Target, a heavy metal-associated domain protein from Clostridia: MNIKNHIIKHFIKFKVVHSIPGRLRLKVSNASKIPQEAKEYDKYVVQGLKMLDGIKDVEFNYITGSVVITYDTKKTYEEKIVKWINKVIDIVLGDFKLIEENGQDNLEFVIDTLEQKLNEAIKTI

Starting design, a 67-residue minibinder: SEAEKIKEEFKKDSKIAKKLLEEIKKNPKKYGKKKASEFIKFALWFFETIQKAISKEDIEEFLKENQ

Predicted structure:
Amino acid sequence: MNIKNHIIKHFIKFKVVHSIPGRLRLKVSNASKIPQEAKEYDKYVVQGLKMLDGIKDVEFNYITGSVVITYDTKKTYEEKIVKWINKVIDIVLGDFKLIEENGQDNLEFVIDTLEQKLNEAIKTI
Amino acid sequence: SEAEKIKEEFKKDSKIAKKLLEEIKKNPKKYGKKKASEFIKFALWFFETIQKAISKEDIEEFLKENQ
């Protein structure tokens, strides 16, 4: 991961601020830098996270930078959810580099590559 | 400075992300309705937005803390 992606990842760092079985609360750094337009993309983020079996609901609070995840304790657990979130972030950051290198001529390839990487990652998480 | 160079790269990459997002939105038939197509629109919007939002000063602070 290049220096630009390290800087970006630092600015969207998250930490677990509260955890009980079935409910996980994360706090995202620099939430104030994220415009309200982010709400338009909530369902896509939730869809990506729900690829991990056991995630029930994901709620965002853009004012506080809080994300609450509820999950089935028989199917998943805190550490696995955190690993999955970090993996998705890394895949997204890696795909942006691929877009820069391949340009507009290969946008369909980049979309297909993202789908393949997410599917592969969920099998090995 | 290194921070200035990185910020200029962020500005350049933000413009690229915006352009690609607009291309996908204008050509839904070409890019289809694959599961990843909606997620890639989020990723491009995110990269445009965050790269514009990270200041030169933010980068300077990161570089000092992560030598």

The site was largely helical and hydrophobic. It included target I7, I8, F11 and I12, a patch around Y41, Y44 and V45, and a long surface running from V88 to L118, with charged residues such as K4, E100 and E115 alongside. Structures and effects on binding were all computed, not measured. Each variant was built on and compared with the best design so far, called the reference.

## Variant 1: L20V, K35R, L44M

Against the target, the L20V/K35R/L44M variant was predicted to perform on par with the reference. The shorter V20 traded target I99 and Q104 for G103, while M44 kept the contact with target I99. R35 reached target M51, formed a salt bridge with E115 and hydrogen-bonded to N119. These additions brought no net gain, and the starting design was kept.

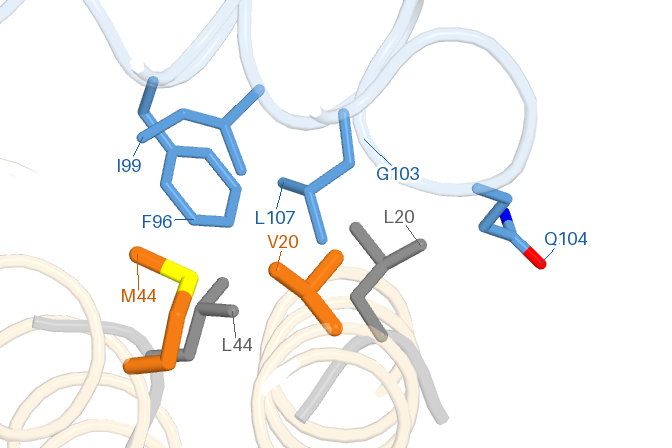
L20V and L44M near target I99, G103 and Q104, with old side chains in gray, new ones in orange and target residues in blue. In every panel, a dashed line is a polar contact in that particular model; the text follows the consensus of the predictions, so the two can differ.

## Variant 2: W45K, D58W

W45K with D58W gave essentially no predicted change from the reference. K45 still lay against target E37 and Y41 but lost P35, A38 and the hydrogen bond to E37. W58 gave up a salt bridge with target K33 and spread onto I7 and H10. Losses and gains may have cancelled, and neither mutation was retained.

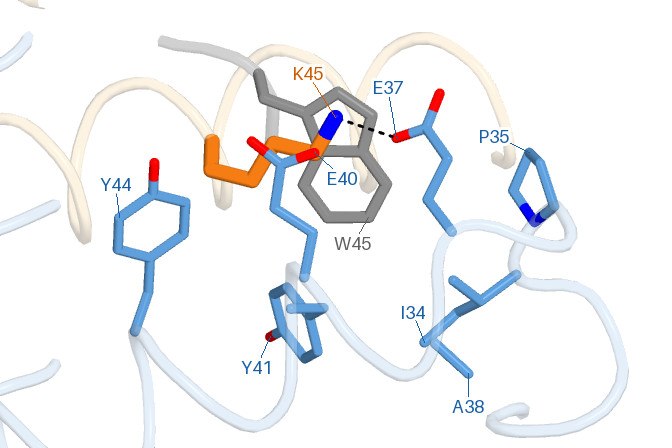
W45K beside target P35, E37, A38 and Y41.

## Variant 3: A36G, F47H

In this binder, A36G and F47H boosted predicted binding. G36 largely withdrew from target E115. H47 kept a ring against target V92, L93 and F96 and added a hydrogen bond to the V92 backbone, which a phenylalanine side chain cannot make. Binder F46, I50 and A53 also gained hydrophobic contacts. Neither mutation could be credited alone, and both entered the new reference.

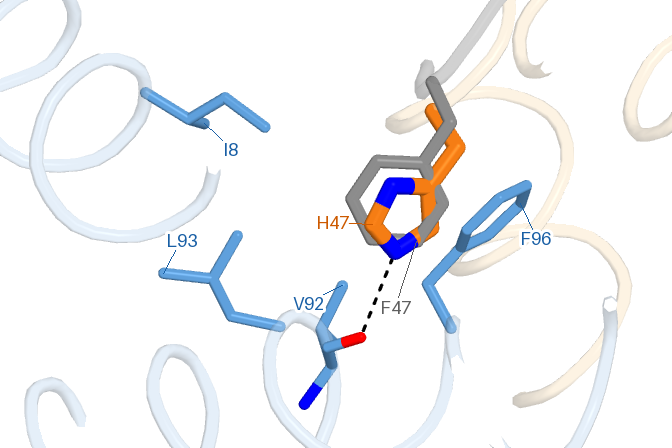
F47H among target V92, L93 and F96.

## Variant 4: F46V, I54F

F46V and I54F made the binder bind far worse in the prediction. F46 had spanned target I8, I12, V92 and L93, whereas valine reached only V92. F54 shifted from target I7 to I12, and binder I50 lost target F11 and I12. Removing a ring that linked separate parts of the site was a plausible cause, though extra bulk at 54 may have contributed. Both were discarded.

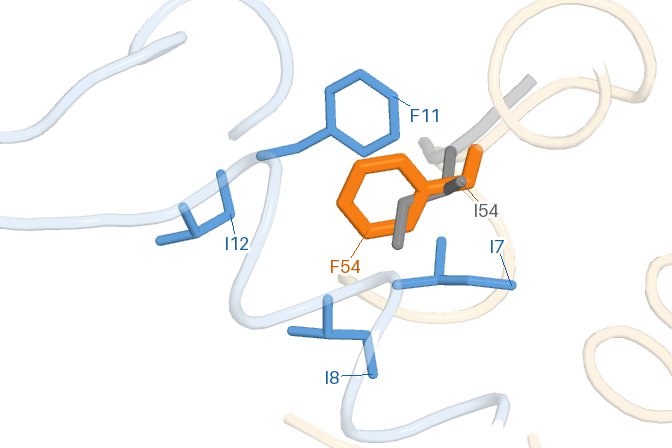
I54F beside target I7, I8, F11 and I12.

## Variant 5: D13E, A43Q

With D13E and A43Q, the binder was expected to be about as tight as the reference. E13 kept the salt bridge to target K4, along with the unfavorable proximity to E100. Q43 hydrogen-bonded to the backbone of target V92 and reached I99 and L114, but binder H47 lost its packing against V92. Position 43 seemed to have room for a longer side chain, but the reference stood.

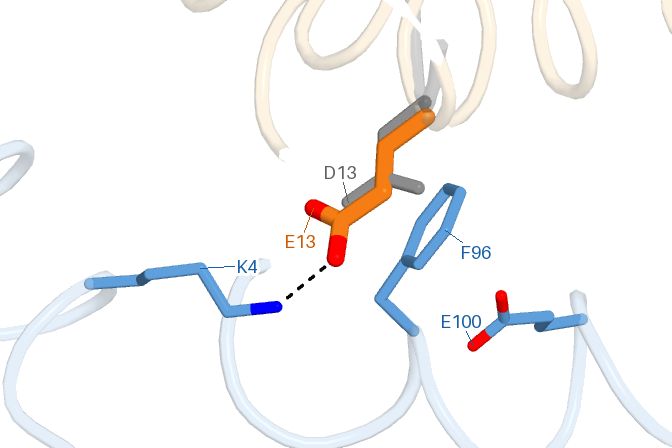
D13E near target K4, F96 and E100.

## Variant 6: D13P, I16T, K41I

The D13P/I16T/K41I variant was predicted to perform far worse than the reference. P13 lost the salt bridge to target K4 and the contact with F96. Binder position 16 remained peripheral, while I41 added target Y41 to its contact with Y44. Proline probably also disturbed the first helix, since it lacks a backbone hydrogen-bond donor. The set was dropped.

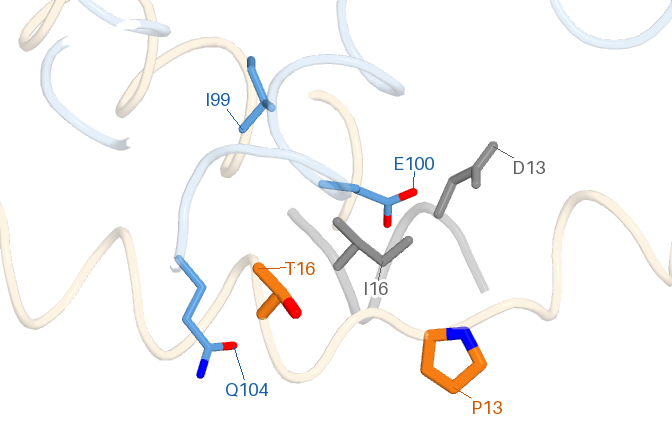
D13P and I16T near target I99, E100 and Q104, with the old binder laid onto the new pose.

## Variant 7: I6L, H47M

I6L with H47M amounted to no real change from the reference in modelled binding. L6 only grazed target I7, against which isoleucine had rested. M47 retained target F96 but lost V92, L93 and the backbone hydrogen bond, suggesting that this bond was not essential. The reference kept I6 and H47.

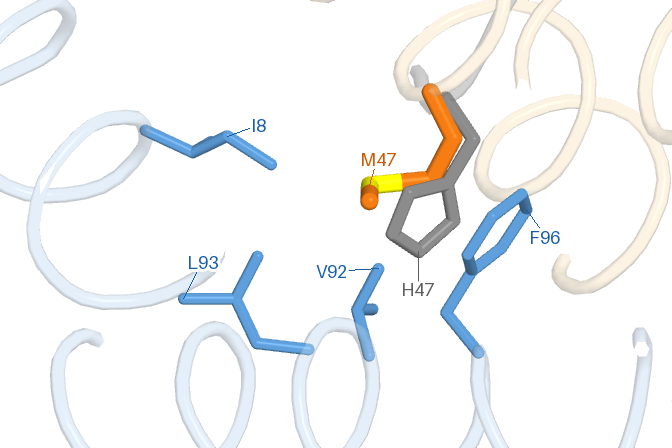
H47M among target V92, L93 and F96.

## Variant 8: F10A, Y31F

F10A and Y31F sharply reduced predicted binding. F10 had covered target K4, I7 and I8, while alanine scarcely reached K4. F31 lost target E108 but stayed against L107 and I111. Uncovering the hydrophobic patch opposite position 10 seemed the likelier cause, and neither mutation was kept.

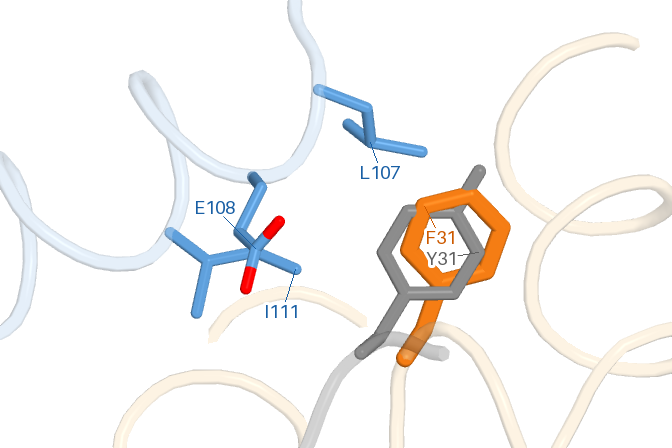
Y31F beside target L107, E108 and I111.

## Variant 9: F10N, K34R, F42S

F10N, K34R and F42S made the modelled binder bind the target far worse. N10 lost target I7 and I8, and S42 kept target Y44 and V45 but no longer reached V92. R34 added a salt bridge with target E115 to the one with D112. The extra charge pairing apparently could not offset replacing aromatic rings with small polar groups, and the variant was dropped.

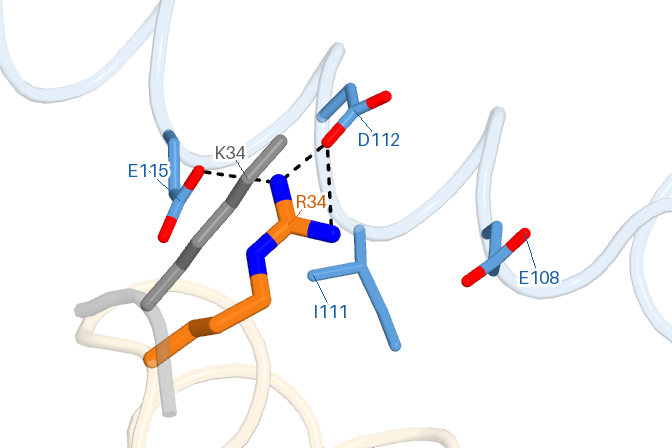
K34R near target D112 and E115.

## Variant 10: D13E, G36A

With D13E and G36A, the binder was predicted to be looser than the reference. E13 kept target K4 and F96, while A36 regained contact with target E115 and hydrogen-bonded to it through the backbone. Elsewhere, binder F46 lost target I8. The local contacts did not explain the decline, though the earlier tolerance of D13E hinted that glycine was preferable at 36. The reference was unchanged.

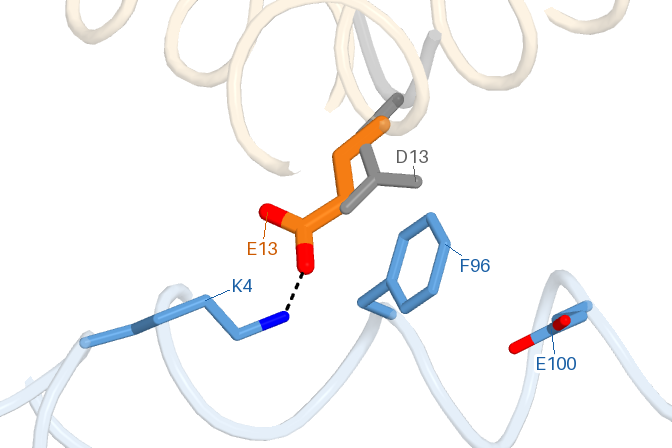
D13E with target K4, F96 and E100.

## Variant 11: K25Y, I54H

Against the target, the K25Y/I54H variant was computed to perform worse than the reference. Y25 lost lysine's hydrogen bond to target Y41 and only brushed that patch. H54 kept target F11 but lost I7 and I8, whose aliphatic side chains probably suited isoleucine better than a polar ring. Neither mutation was carried forward.

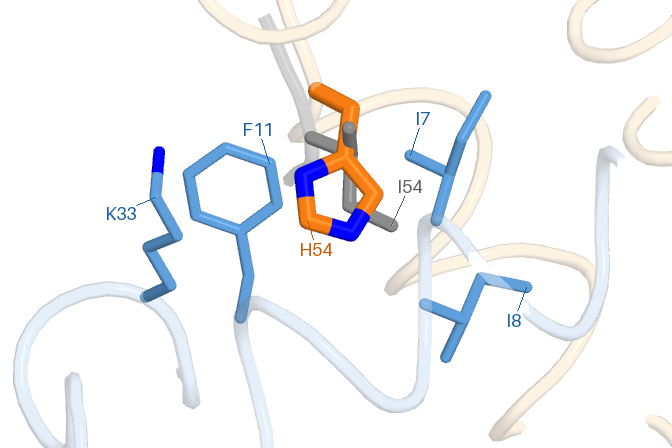
I54H beside target I7, I8 and F11.

## Variant 12: D13E, K25I

D13E with K25I was a predicted improvement on the reference. E13 held target K4 and F96 and, in this model, was clear of E100. I25 gave up the hydrogen bond to target Y41 and made only glancing contact. Elsewhere, binder F39, F42 and W45 gained target I91, V88 and V45, respectively. Closer hydrophobic packing along the second helix may explain the gain, and the pair entered the new reference.

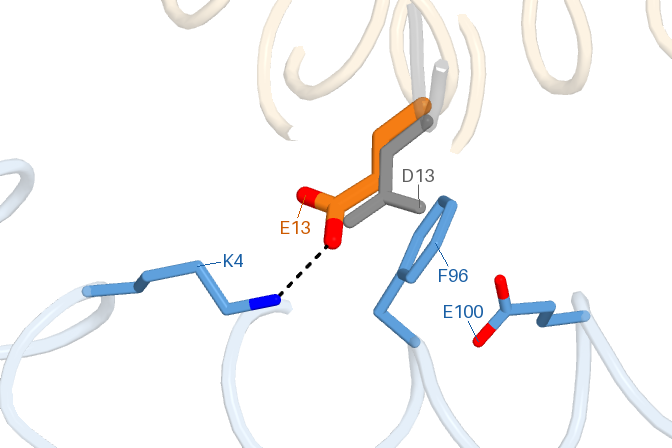
D13E alongside target K4, F96 and E100.

## Variant 13: E38H, A53Y, I59N

In this binder, E38H, A53Y and I59N greatly reduced predicted binding. H38 added target Y44, but Y53 moved from target F11 to P35, and N59 nearly lost target I7. Binder F39 also lost target I91 and L114. Bulk at 53 and polarity at 59 may both have weakened hydrophobic packing. All three were discarded.

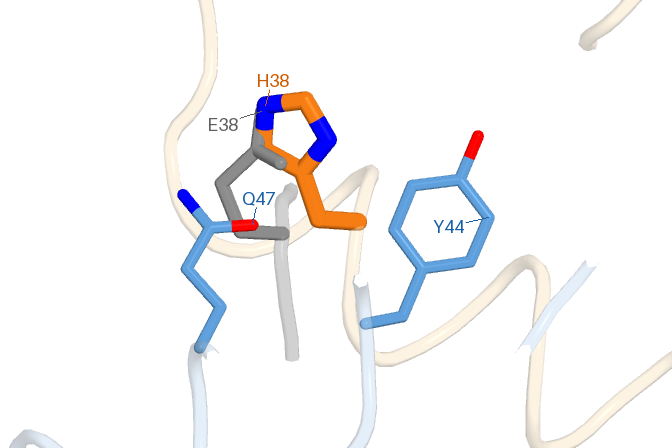
E38H near target Y44 and Q47.

## Variant 14: K19T, L20Q, F42H

K19T, L20Q and F42H made predicted binding far worse. Before mutation, K19 had been peripheral, L20 had rested on target G103 and Q104, and F42 had sat among target Y44, V45, V88 and V92. The variant could not be placed reliably on the target, so its contacts were unknown. Greater polarity at 20 and 42 was only a possible explanation, and the reference stood.

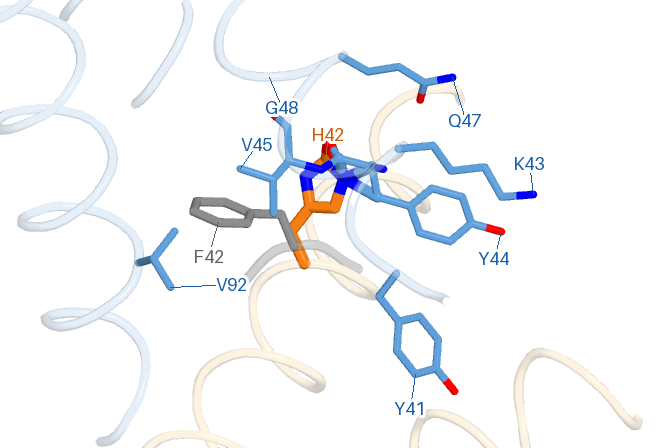
F42H with target Y44, V45 and V92.

## Variant 15: K35E, F42Y, I50L

With K35E, F42Y and I50L, the binder was expected to be looser than the reference. E35 put a negative charge near target E115. Y42 gained target Y41 but lost V88 and V92, perhaps because its hydroxyl suited those valines poorly. L50 exchanged target I34 for I8. Any of these could have contributed, and none was kept.

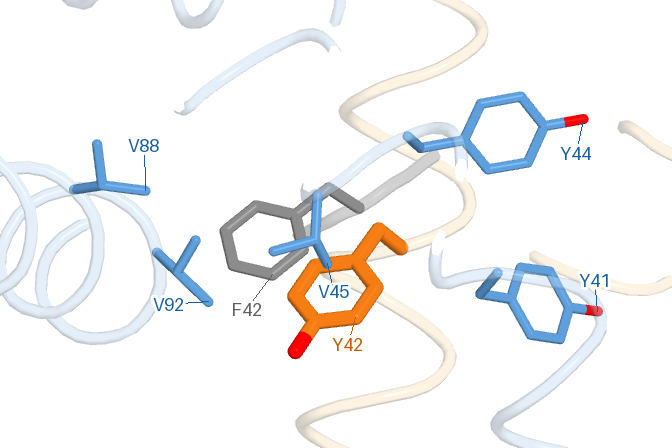
F42Y among target Y41, Y44, V45, V88 and V92.

## Variant 16: F42D, I50V, A53L

F42D, I50V and A53L produced a large predicted regression from the reference. D42 hydrogen-bonded to the target backbone at V46, Q47 and G48 but lost Y44, V88 and V92. V50 reached only target I8, and L53 left target F11 for I12 and K33. The new polar bonds apparently did not repay the lost hydrophobic packing, and the variant was dropped.

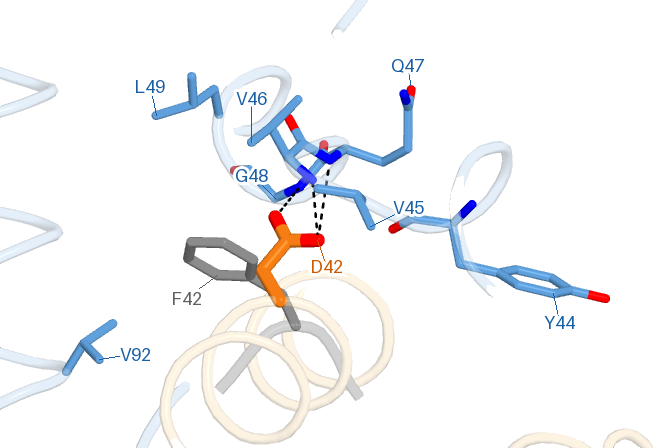
F42D beside target V45, V46, Q47 and G48.

## Variant 17: E22K, E38I, Q51R

E22K, E38I and Q51R together boosted predicted binding. Position 22 had no stable target contact before or after. I38 offered target Q47 a nonpolar neighbor, and the longer R51 kept target I8 while reaching F96, whose ring could suit arginine's flat, charged end. Binder K52 also gained a salt bridge with target E37. The contributions were not separable, and all three mutations entered the reference.

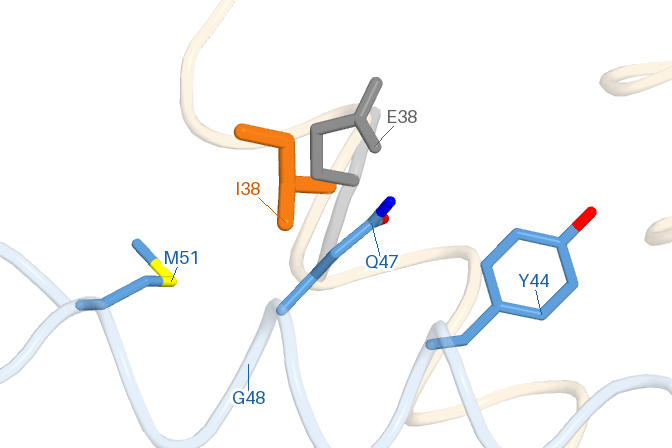
E38I near target Y44, Q47 and M51.

## Variant 18: K35P, T49P

K35P and T49P made the binder bind worse in the prediction. P35 kept target E115 but lost M51, and P49 kept target A38 but lost I34. Both prolines lay in the second helix, which carried much of the interface, so backbone strain may have added to the lost contacts. Neither was retained.

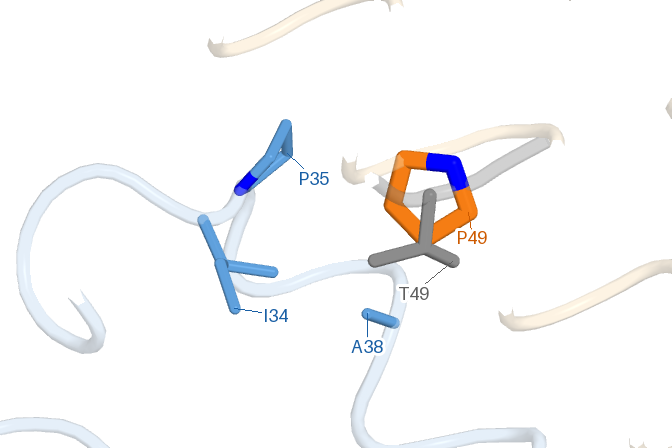
T49P beside target I34, P35 and A38.

## The best design

Variant 17 was the best overall and was predicted to bind far better than the starting design. It carried A36G and F47H from variant 3, D13E and K25I from variant 12, and its own E22K, E38I and Q51R.

Final sequence: SEAEKIKEEFKKESKIAKKLLKEIIKNPKKYGKKKGSIFIKFALWFHETIRKAISKEDIEEFLKENQ

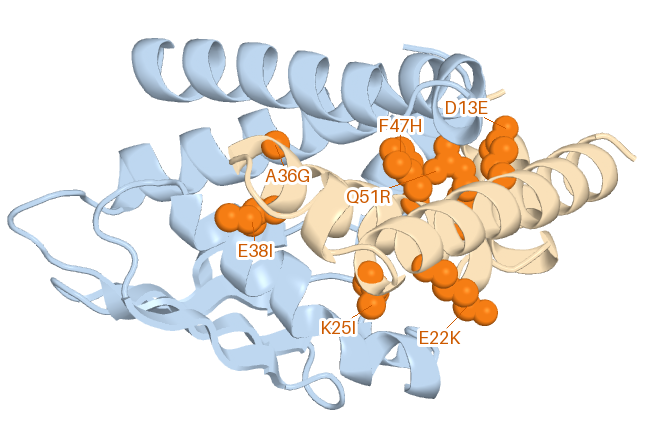
The whole final complex, with the target in pale blue, the binder in pale orange and side chains that differ from the start as orange spheres.

## What the target wanted

The predictions favored broad hydrophobic coverage, mostly from the binder's second helix. Phenylalanine was preferred at 10 against target I7 and I8, at 42 against target Y44, V45 and V88, and at 46 between target I8, I12, V92 and L93. Around target F11, the favored binder residues were I50, I54 and the small A53. Every variant that changed one of these positions fared worse, although always alongside other mutations. Binder F39 and I40, never varied, covered the surface around target L114.

At the edges, the favored design matched charges, with binder E9 and E13 facing target K4, K34 facing target D112, K52 facing target E37 and D58 facing target K33. Glycine at 36, isoleucine at 25 and 38, and arginine at 51 belonged to favorable combinations, while position 47 appeared to accept histidine or methionine. The predictions disfavored variants with proline in the contacting helices, an acid at 35 beside target E115, or small or polar replacements for F10, F42 and F46, even when those variants made new hydrogen bonds or salt bridges.